# Substitutions in a minibinder against an HxlR family transcriptional regulator

The target is an HxlR family transcriptional regulator from Bacteroidota.

Target sequence: MKKIVNEDTDCPIKRTLDIIGGKWKLRLISQIGKETRRYGELKKLIPEISEKMLIQELKSLVAFGIVKKKSFKEIPPRVEYTLSEKGFEVLPIIEIMKEFGKAN

Starting binder sequence: MLERIEAFRERFKEVLPQFDEEMLAQLAAMSDEEYKAAGYAFIAMLKEDGPSPELIEIAEGFLDGDDKAGYIEFLRELSKQ

Folding the sequences together gives this model.
């Protein structure tokens, strides 16, 4: 008899969720997309997110290398957010999730 | 005032534009007209992108009062690690 036990102990889905899981991260990745975004633009695109959560989620996505933060040393300075190469790999996953969400 | 700046900095340092010492020196070397224009442009950016209207009010106070040294020190405190 073959047991299917090890899929949860070595679970790529869990690793994925550790990086991009939760209520807001995939929506943020989607709203950045191929664009360059400022903090205020992201807040307007997802008005339900609190500032506390937006900051925490952006920090996490930057720390995991999904989002790139660019600081421009001009006066006045500004900060912009884009997807990294790894971040772009998430977009096809989001498209599949959107199709599931439309049907359900 | 200082404690409000510190609390705000800790909450928002990951998303705020930062002034390093080179940038602060450039501001200090600007004419009064130039530093105020740069300051109000920064405030306009913070109003659009900004997380807290209360620190905008503090910054406006320095600029409206023509307190260049105070404005530069405020930016230094806001940008501390």
């Amino acid at each position: 008899m073959k047991k299917i036990v090890n899929e949860d102990t070595d679970c790529p889905i869990k690793r994925t969720l550790d990086i991009i899981g939760g209520k807001w991260k995939l929506r943020l990745i989607s709203q950045i997309g191929k664009e360059t975004r400022r903090y205020g633009e992201l807040k307007k695109l997802i008005p339900e997110i609190s500032e506390k959560m937006l900051i925490q989620e952006l920090k996490s996505l930057v720390a995991f290398g999904i989002v790139k933060k660019k600081s421009f040393k001009e006066i006045p300075p500004r900060v912009e957010y884009t997807l990294s190469e790894k971040g772009f790999e998430v977009l096809p996953i989001i498209e599949i999730m959107k199709e599931f969400g439309k049907a359900n | 005032m200082l404690e409000r700046i510190e609390a705000f900095r800790e909450r928002f340092k990951e998303v705020l534009p930062q002034f390093d010492e080179e940038m602060l020196a450039q501001l200090a070397a600007m004419s009064d007209e130039e530093y105020k224009a740069a300051g109000y442009a920064f405030i306009a950016m913070l109003k659009e992108d900004g997380p807290s209207p209360e620190l905008i009010e503090i910054a406006e106070g320095f600029l409206d009062g023509d307190d260049k040294a105070g404005y530069i020190e405020f930016l230094r405190e806001l940008s501390k690690q």

All structures and effects described here are computed by modelling and comparing interfaces, and none is measured.

1. The F12Y/F19Y mutant is predicted to associate with the target more readily than the starting binder. In the binder's first helix, Y12 keeps the contact of F12 with target I55, and also lies against target E51 and hydrogen bonds to it. Loop residue Y19 rests on target P77, as F19 did. The new hydrogen bond may help, but the two substitutions cannot be credited separately. This mutant becomes the working design.

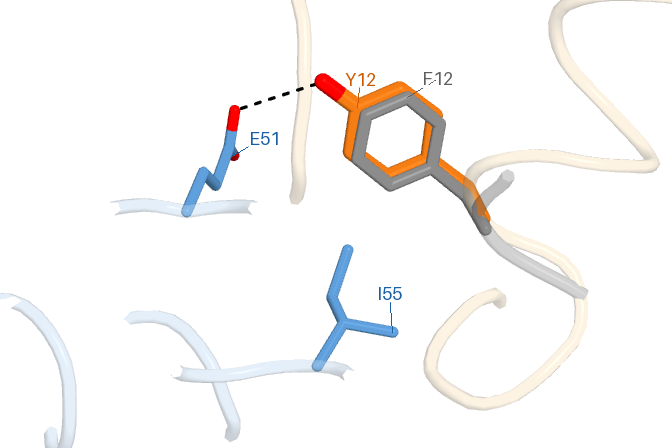
F12Y beside target E51 and I55, with the old side chain in gray, the new one in orange and target residues in blue. Each close-up shows one of several predicted models, with close polar atoms joined by dashes; the text follows the consensus of the predictions, so the two can differ.

2. With P17W and D20Y, the predicted affinity for the target falls steeply. In the working design, loop residue P17 sits against target P77, R78 and V79, while binder D20 forms a salt bridge with target K73. The mutant cannot be placed reliably on the target. The bulk of tryptophan, the loss of the negative charge, or both may be responsible.

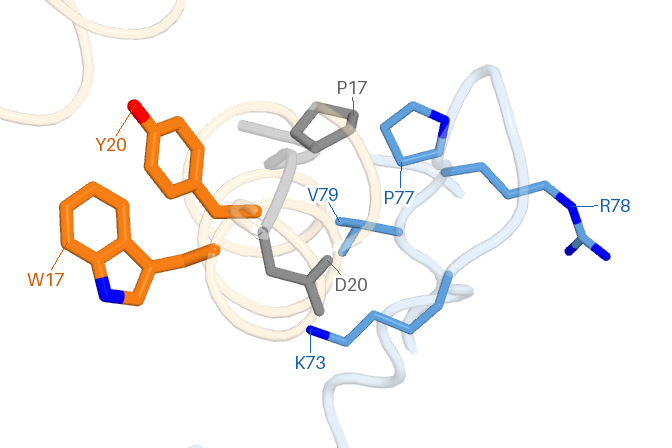
P17W and D20Y, superimposed on the earlier pose, with target K73, P77, R78 and V79.

3. Carrying E14K, the binder is expected to bind far less readily. Its loop residue E14 lies against target I55 and K59, and lysine gives up both contacts while keeping the backbone hydrogen bond to target K69. Binder V15 gains a backbone hydrogen bond to target Y81, but contacts with target Y39, G40 and E51 are lost elsewhere. A positive charge is probably unwelcome so near the target's lysines.

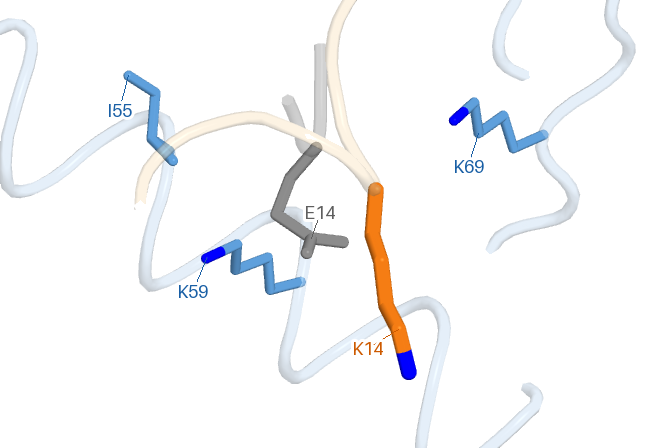
E14K with target I55, K59 and K69.

4. The P17V mutant is predicted to associate much less readily than the working design. Valine in this binder loop still reaches target P77, but no longer R78 or V79, and binder Y12 loses its hold on target E51. Since valine is nonpolar and similar in size, the loss suggests that the proline ring matters for its shape or its restraint of the backbone.

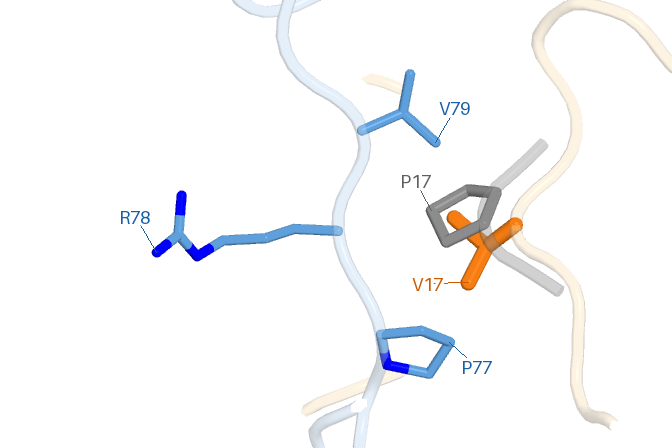
P17V with target P77, R78 and V79.

5. With A38V, the computed affinity falls. A38, in the binder's third helix, only grazes target I75 and P76, whereas valine packs against both. Binder D49 also gains contact with target G40, but binder A41 and M45 lose their contacts with target P76 and P77, respectively. The larger side chain seems to gain its packing at its neighbours' expense.

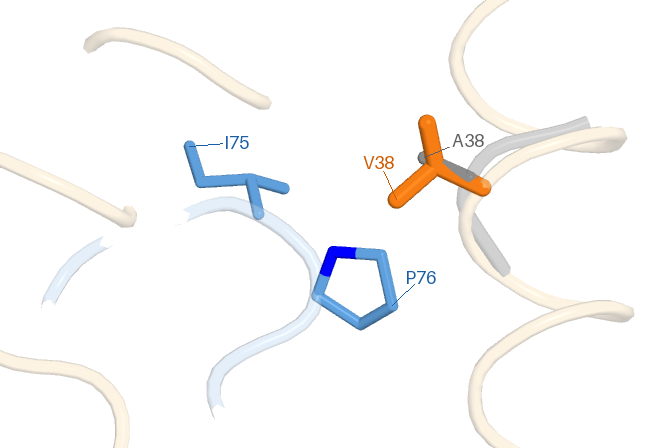
A38V with target I75 and P76.

6. Bearing P17A, the binder is predicted to bind far less readily, and no dependable bound arrangement emerges. Alanine offers less surface to target P77, R78 and V79 and leaves the loop freer to move. As a small replacement also fares badly, crowding alone is unlikely to explain the preference for proline.

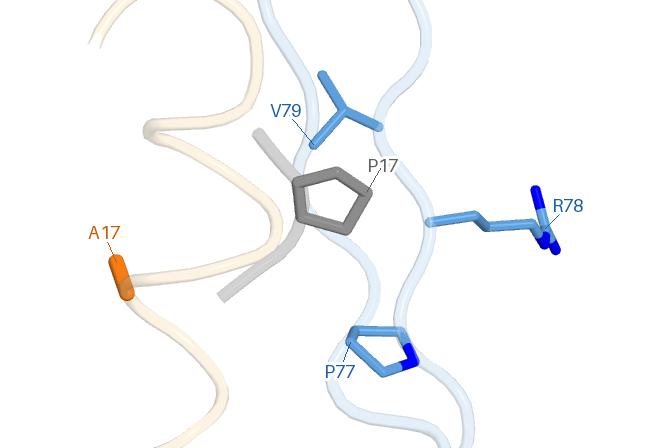
P17A, superimposed on the earlier pose, with target P77, R78 and V79.

7. The E14F/Y19A mutant is expected to associate less readily than the working design. In the binder loop, F14 exchanges contact with target I55 for L58, V62 and K69, keeping its contact with K59 and its backbone hydrogen bond. Binder A19 scarcely reaches target P77, while binder P17 loses target V79 and binder M45 loses target P77. Removal of the tyrosine ring may outweigh the new packing, although the lost glutamate charge could also contribute.

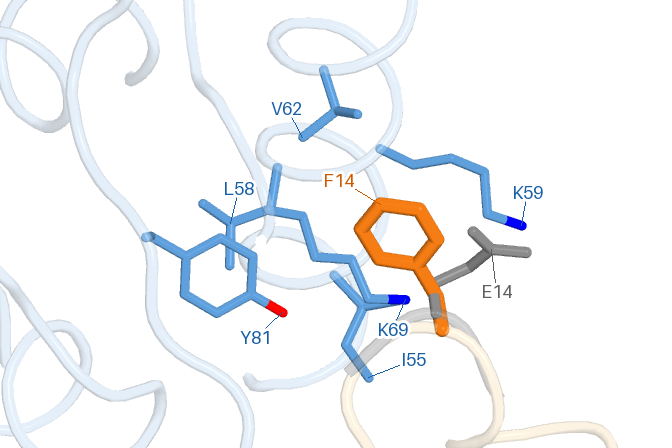
E14F with target I55, L58, K59, V62, K69 and Y81.

8. With D49N, the modelled affinity declines. D49, in the binder's third helix, forms a salt bridge with target R38 and a hydrogen bond between its backbone and that of target G40. Asparagine lies against target Y39 and G40 and bonds to the G40 backbone, but the salt bridge disappears, as does the contact of binder P51 with target Y39. The two side chains are nearly the same shape, which points to charge as the cause.

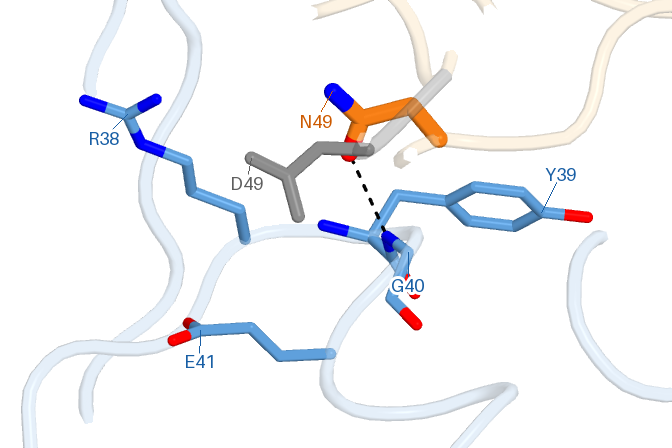
D49N with target R38, Y39, G40 and E41.

9. Carrying L16I and A38F, the binder is predicted to bind less readily. Its loop position 16 only brushes target V79 with either side chain. In the third helix, F38 settles against target I75, which alanine hardly reached. Added bulk at position 38 again accompanies a poorer outcome, though the branched isoleucine may share responsibility.

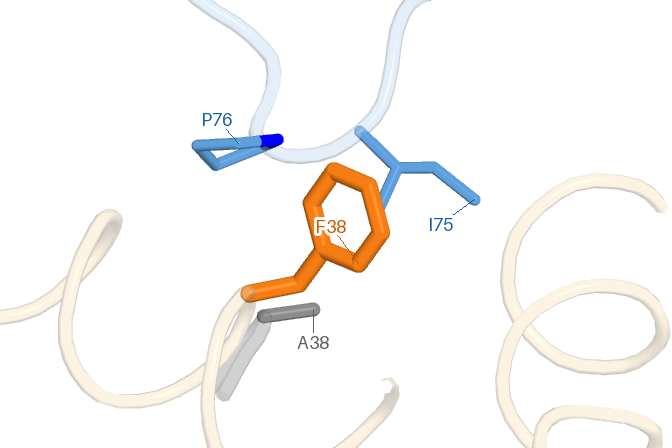
A38F with target I75 and P76.

10. The M45W/D49N mutant is computed to associate less readily than the working design. M45, in the binder's third helix, lies across target P77 and R78, whereas tryptophan finds no lasting contact. Binder N49 again bonds to the backbone of target G40 but lacks the salt bridge to target R38. The rigid indole may fit less well than flexible methionine, but D49N is unfavourable alone, so the cost of M45W is uncertain.

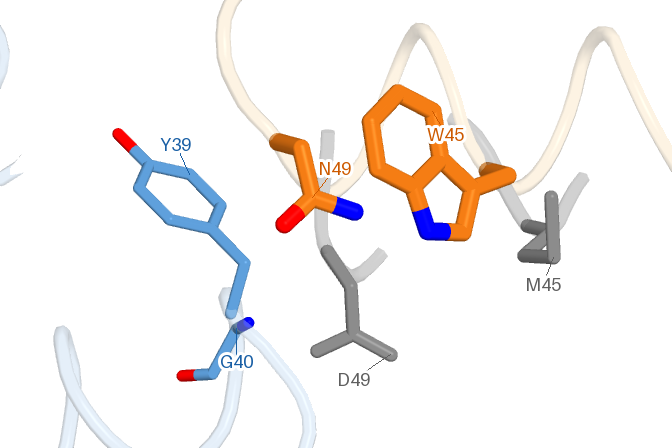
M45W and D49N with target Y39 and G40, the earlier binder superimposed on the new pose.

11. With Y19T and A38I, the predicted affinity drops sharply, and the binder's position on the target becomes uncertain. Threonine removes the ring that the binder loop laid on target P77, while isoleucine enlarges a third-helix side chain beside target I75 and P76. Either could disturb the fit around this target loop.

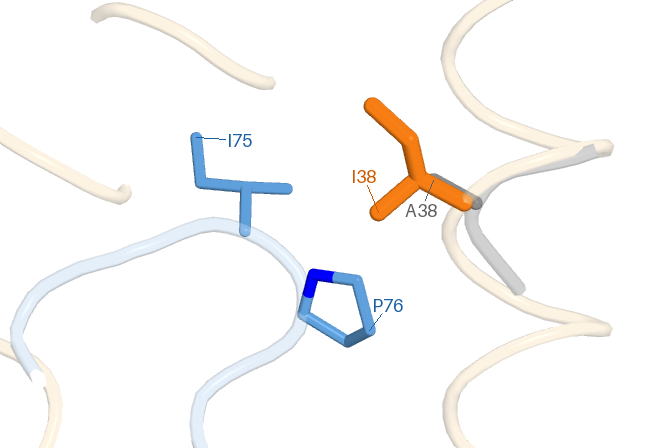
A38I with target I75 and P76.

12. Bearing L16F, the binder is expected to bind less readily. Like leucine, phenylalanine at this loop position makes only marginal contact with target V79. Elsewhere, binder R11 gains a salt bridge with target E51, and binder P51 parts from target Y39. These contacts do not clearly explain the decline.

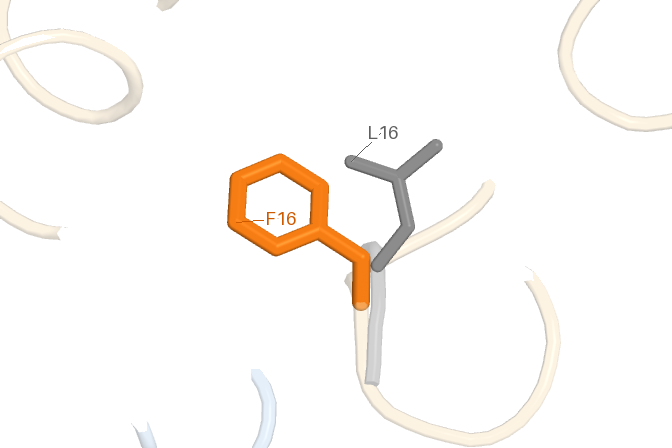
L16F in the binder loop, with no target residue near enough to be drawn.

13. The Y19I mutant is predicted to associate far less readily than the working design, and it has no reliable placement on the target. Isoleucine is hydrophobic but lacks the flat aromatic face that suits target P77. Both mutants with a β-branched residue here fare worse than the one containing alanine, so branching near the backbone may also strain the binder loop.

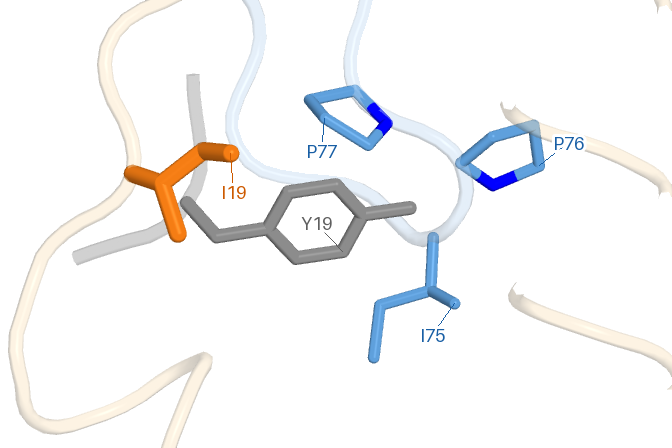
Y19I with target I75, P76 and P77.

14. With Y12F and F42P, the computed affinity falls greatly, and the complex cannot be modelled with confidence. Y12F removes the hydroxyl available to target E51, and F42P removes a ring lying on target P76 and P77. Proline is also likely to distort the binder's third helix, making it the stronger suspect, though its effect is not isolated.

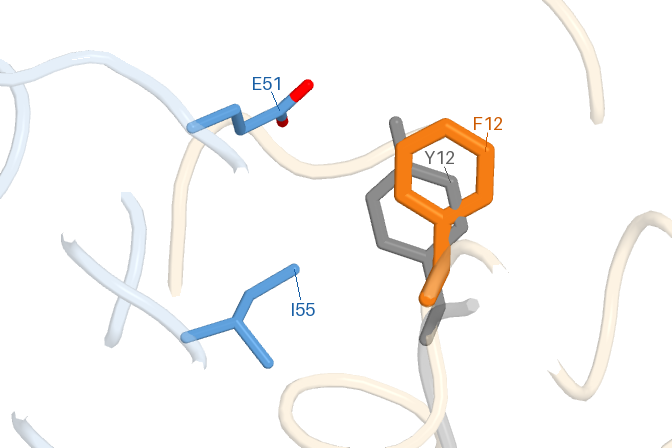
Y12F, superimposed on the earlier pose, with target E51 and I55.

15. Carrying F42Y, the binder is predicted to bind more readily. Tyrosine preserves the packing of the third helix on target P76 and P77, and binder Y19 now also reaches target I75. No hydrogen bond to the target appears for the added hydroxyl, so the benefit may come from a small adjustment in the neighbouring packing. F42Y joins F12Y and F19Y in the working design.

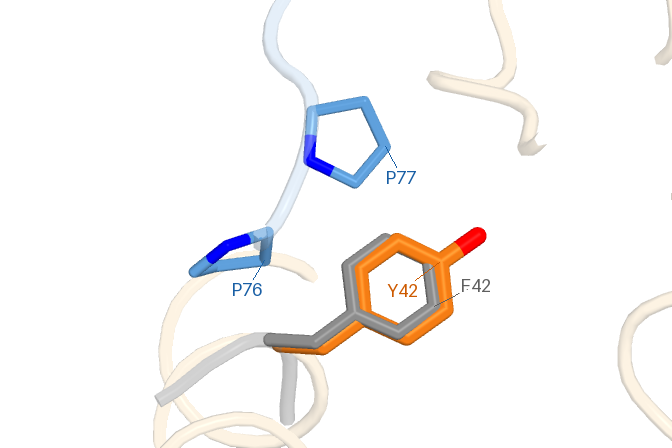
F42Y with target P76 and P77.

16. The E48D mutant is expected to associate about as readily as the working design. E48, in the binder's third helix, has little contact with target K44, while the shorter aspartate forms salt bridges with target R38 and K44. Other polar contacts form or rearrange, but binder M45 loses target P77 and binder P51 loses target Y39. The gains and losses may cancel, and the substitution is not retained.

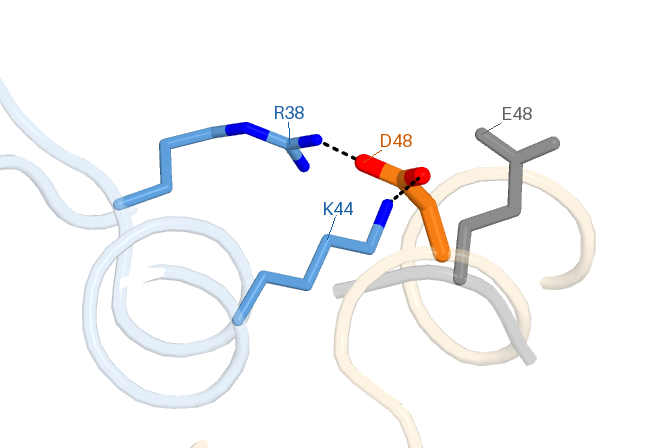
E48D with target R38 and K44.

17. With Y12N and P51F, the predicted affinity rises. In the binder's first helix, N12 loses target E51 and only skims I55. Loop residue F51 takes the place of proline against target Y39, and binder G50 gains a backbone hydrogen bond to target K43. Binder D49 trades its backbone bond with target G40 for packing, and binder M45 loses target P77. Aromatic contact and a less constrained loop plausibly outweigh the losses, although neither substitution is tested alone. Both are retained.

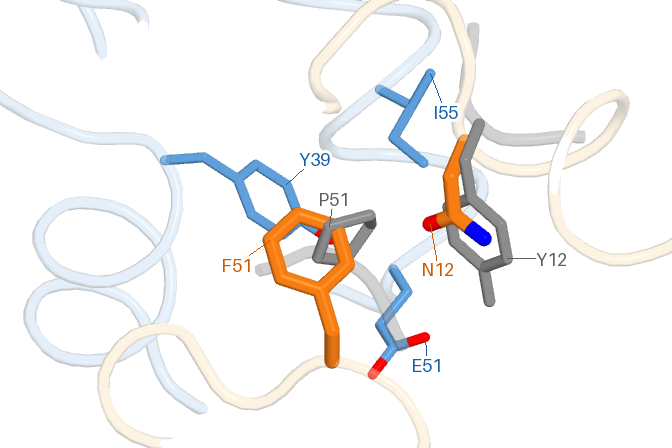
Y12N and P51F with target Y39, E51 and I55.

The best design overall is mutant 17, which differs from the start by F12N, F19Y, F42Y and P51F. It is predicted to bind far better than the starting binder, and its interface is modelled with confidence.

Final binder sequence: MLERIEAFRERNKEVLPQYDEEMLAQLAAMSDEEYKAAGYAYIAMLKEDGFSPELIEIAEGFLDGDDKAGYIEFLRELSKQ

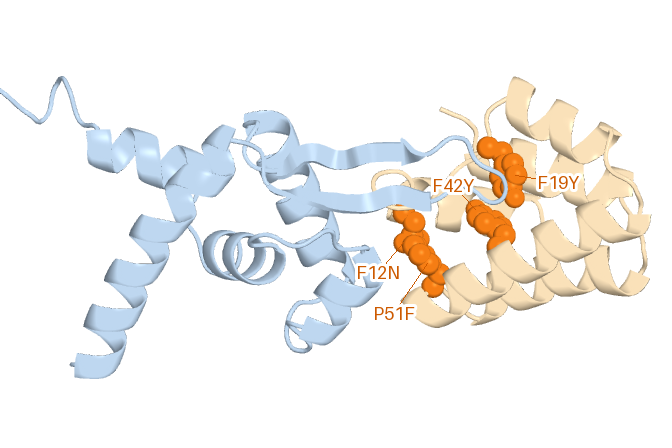
The whole final complex, with the target in pale blue, the binder in pale orange and the side chains that differ from the start as orange spheres.

The predictions favour a binder that fits closely around the target loop from I75 to V79. Binder position 17 calls for proline, and positions 19 and 42 for aromatic rings against the target's prolines, with tyrosine preferred at 42. Binder M23, Q26, M30, A41 and M45 complete this largely nonpolar surface, while position 38 is best left as alanine.

Around that core, the predictions favour acidic side chains facing the target's basic ones. In the final design, binder E14, D20, E48 and D49 pair with target K59, K73, K44 and R38, respectively, and the evidence for charge is clearest at 14 and 49. Binder V15 and F51 supply hydrophobic contact with target Y39, and with F51 present, position 12 need not be aromatic. The changes to avoid are replacement of binder P17 or L16, β-branching at 19, added bulk at 38, a positive charge at 14, loss of charge at 49 and, probably, proline within the third helix.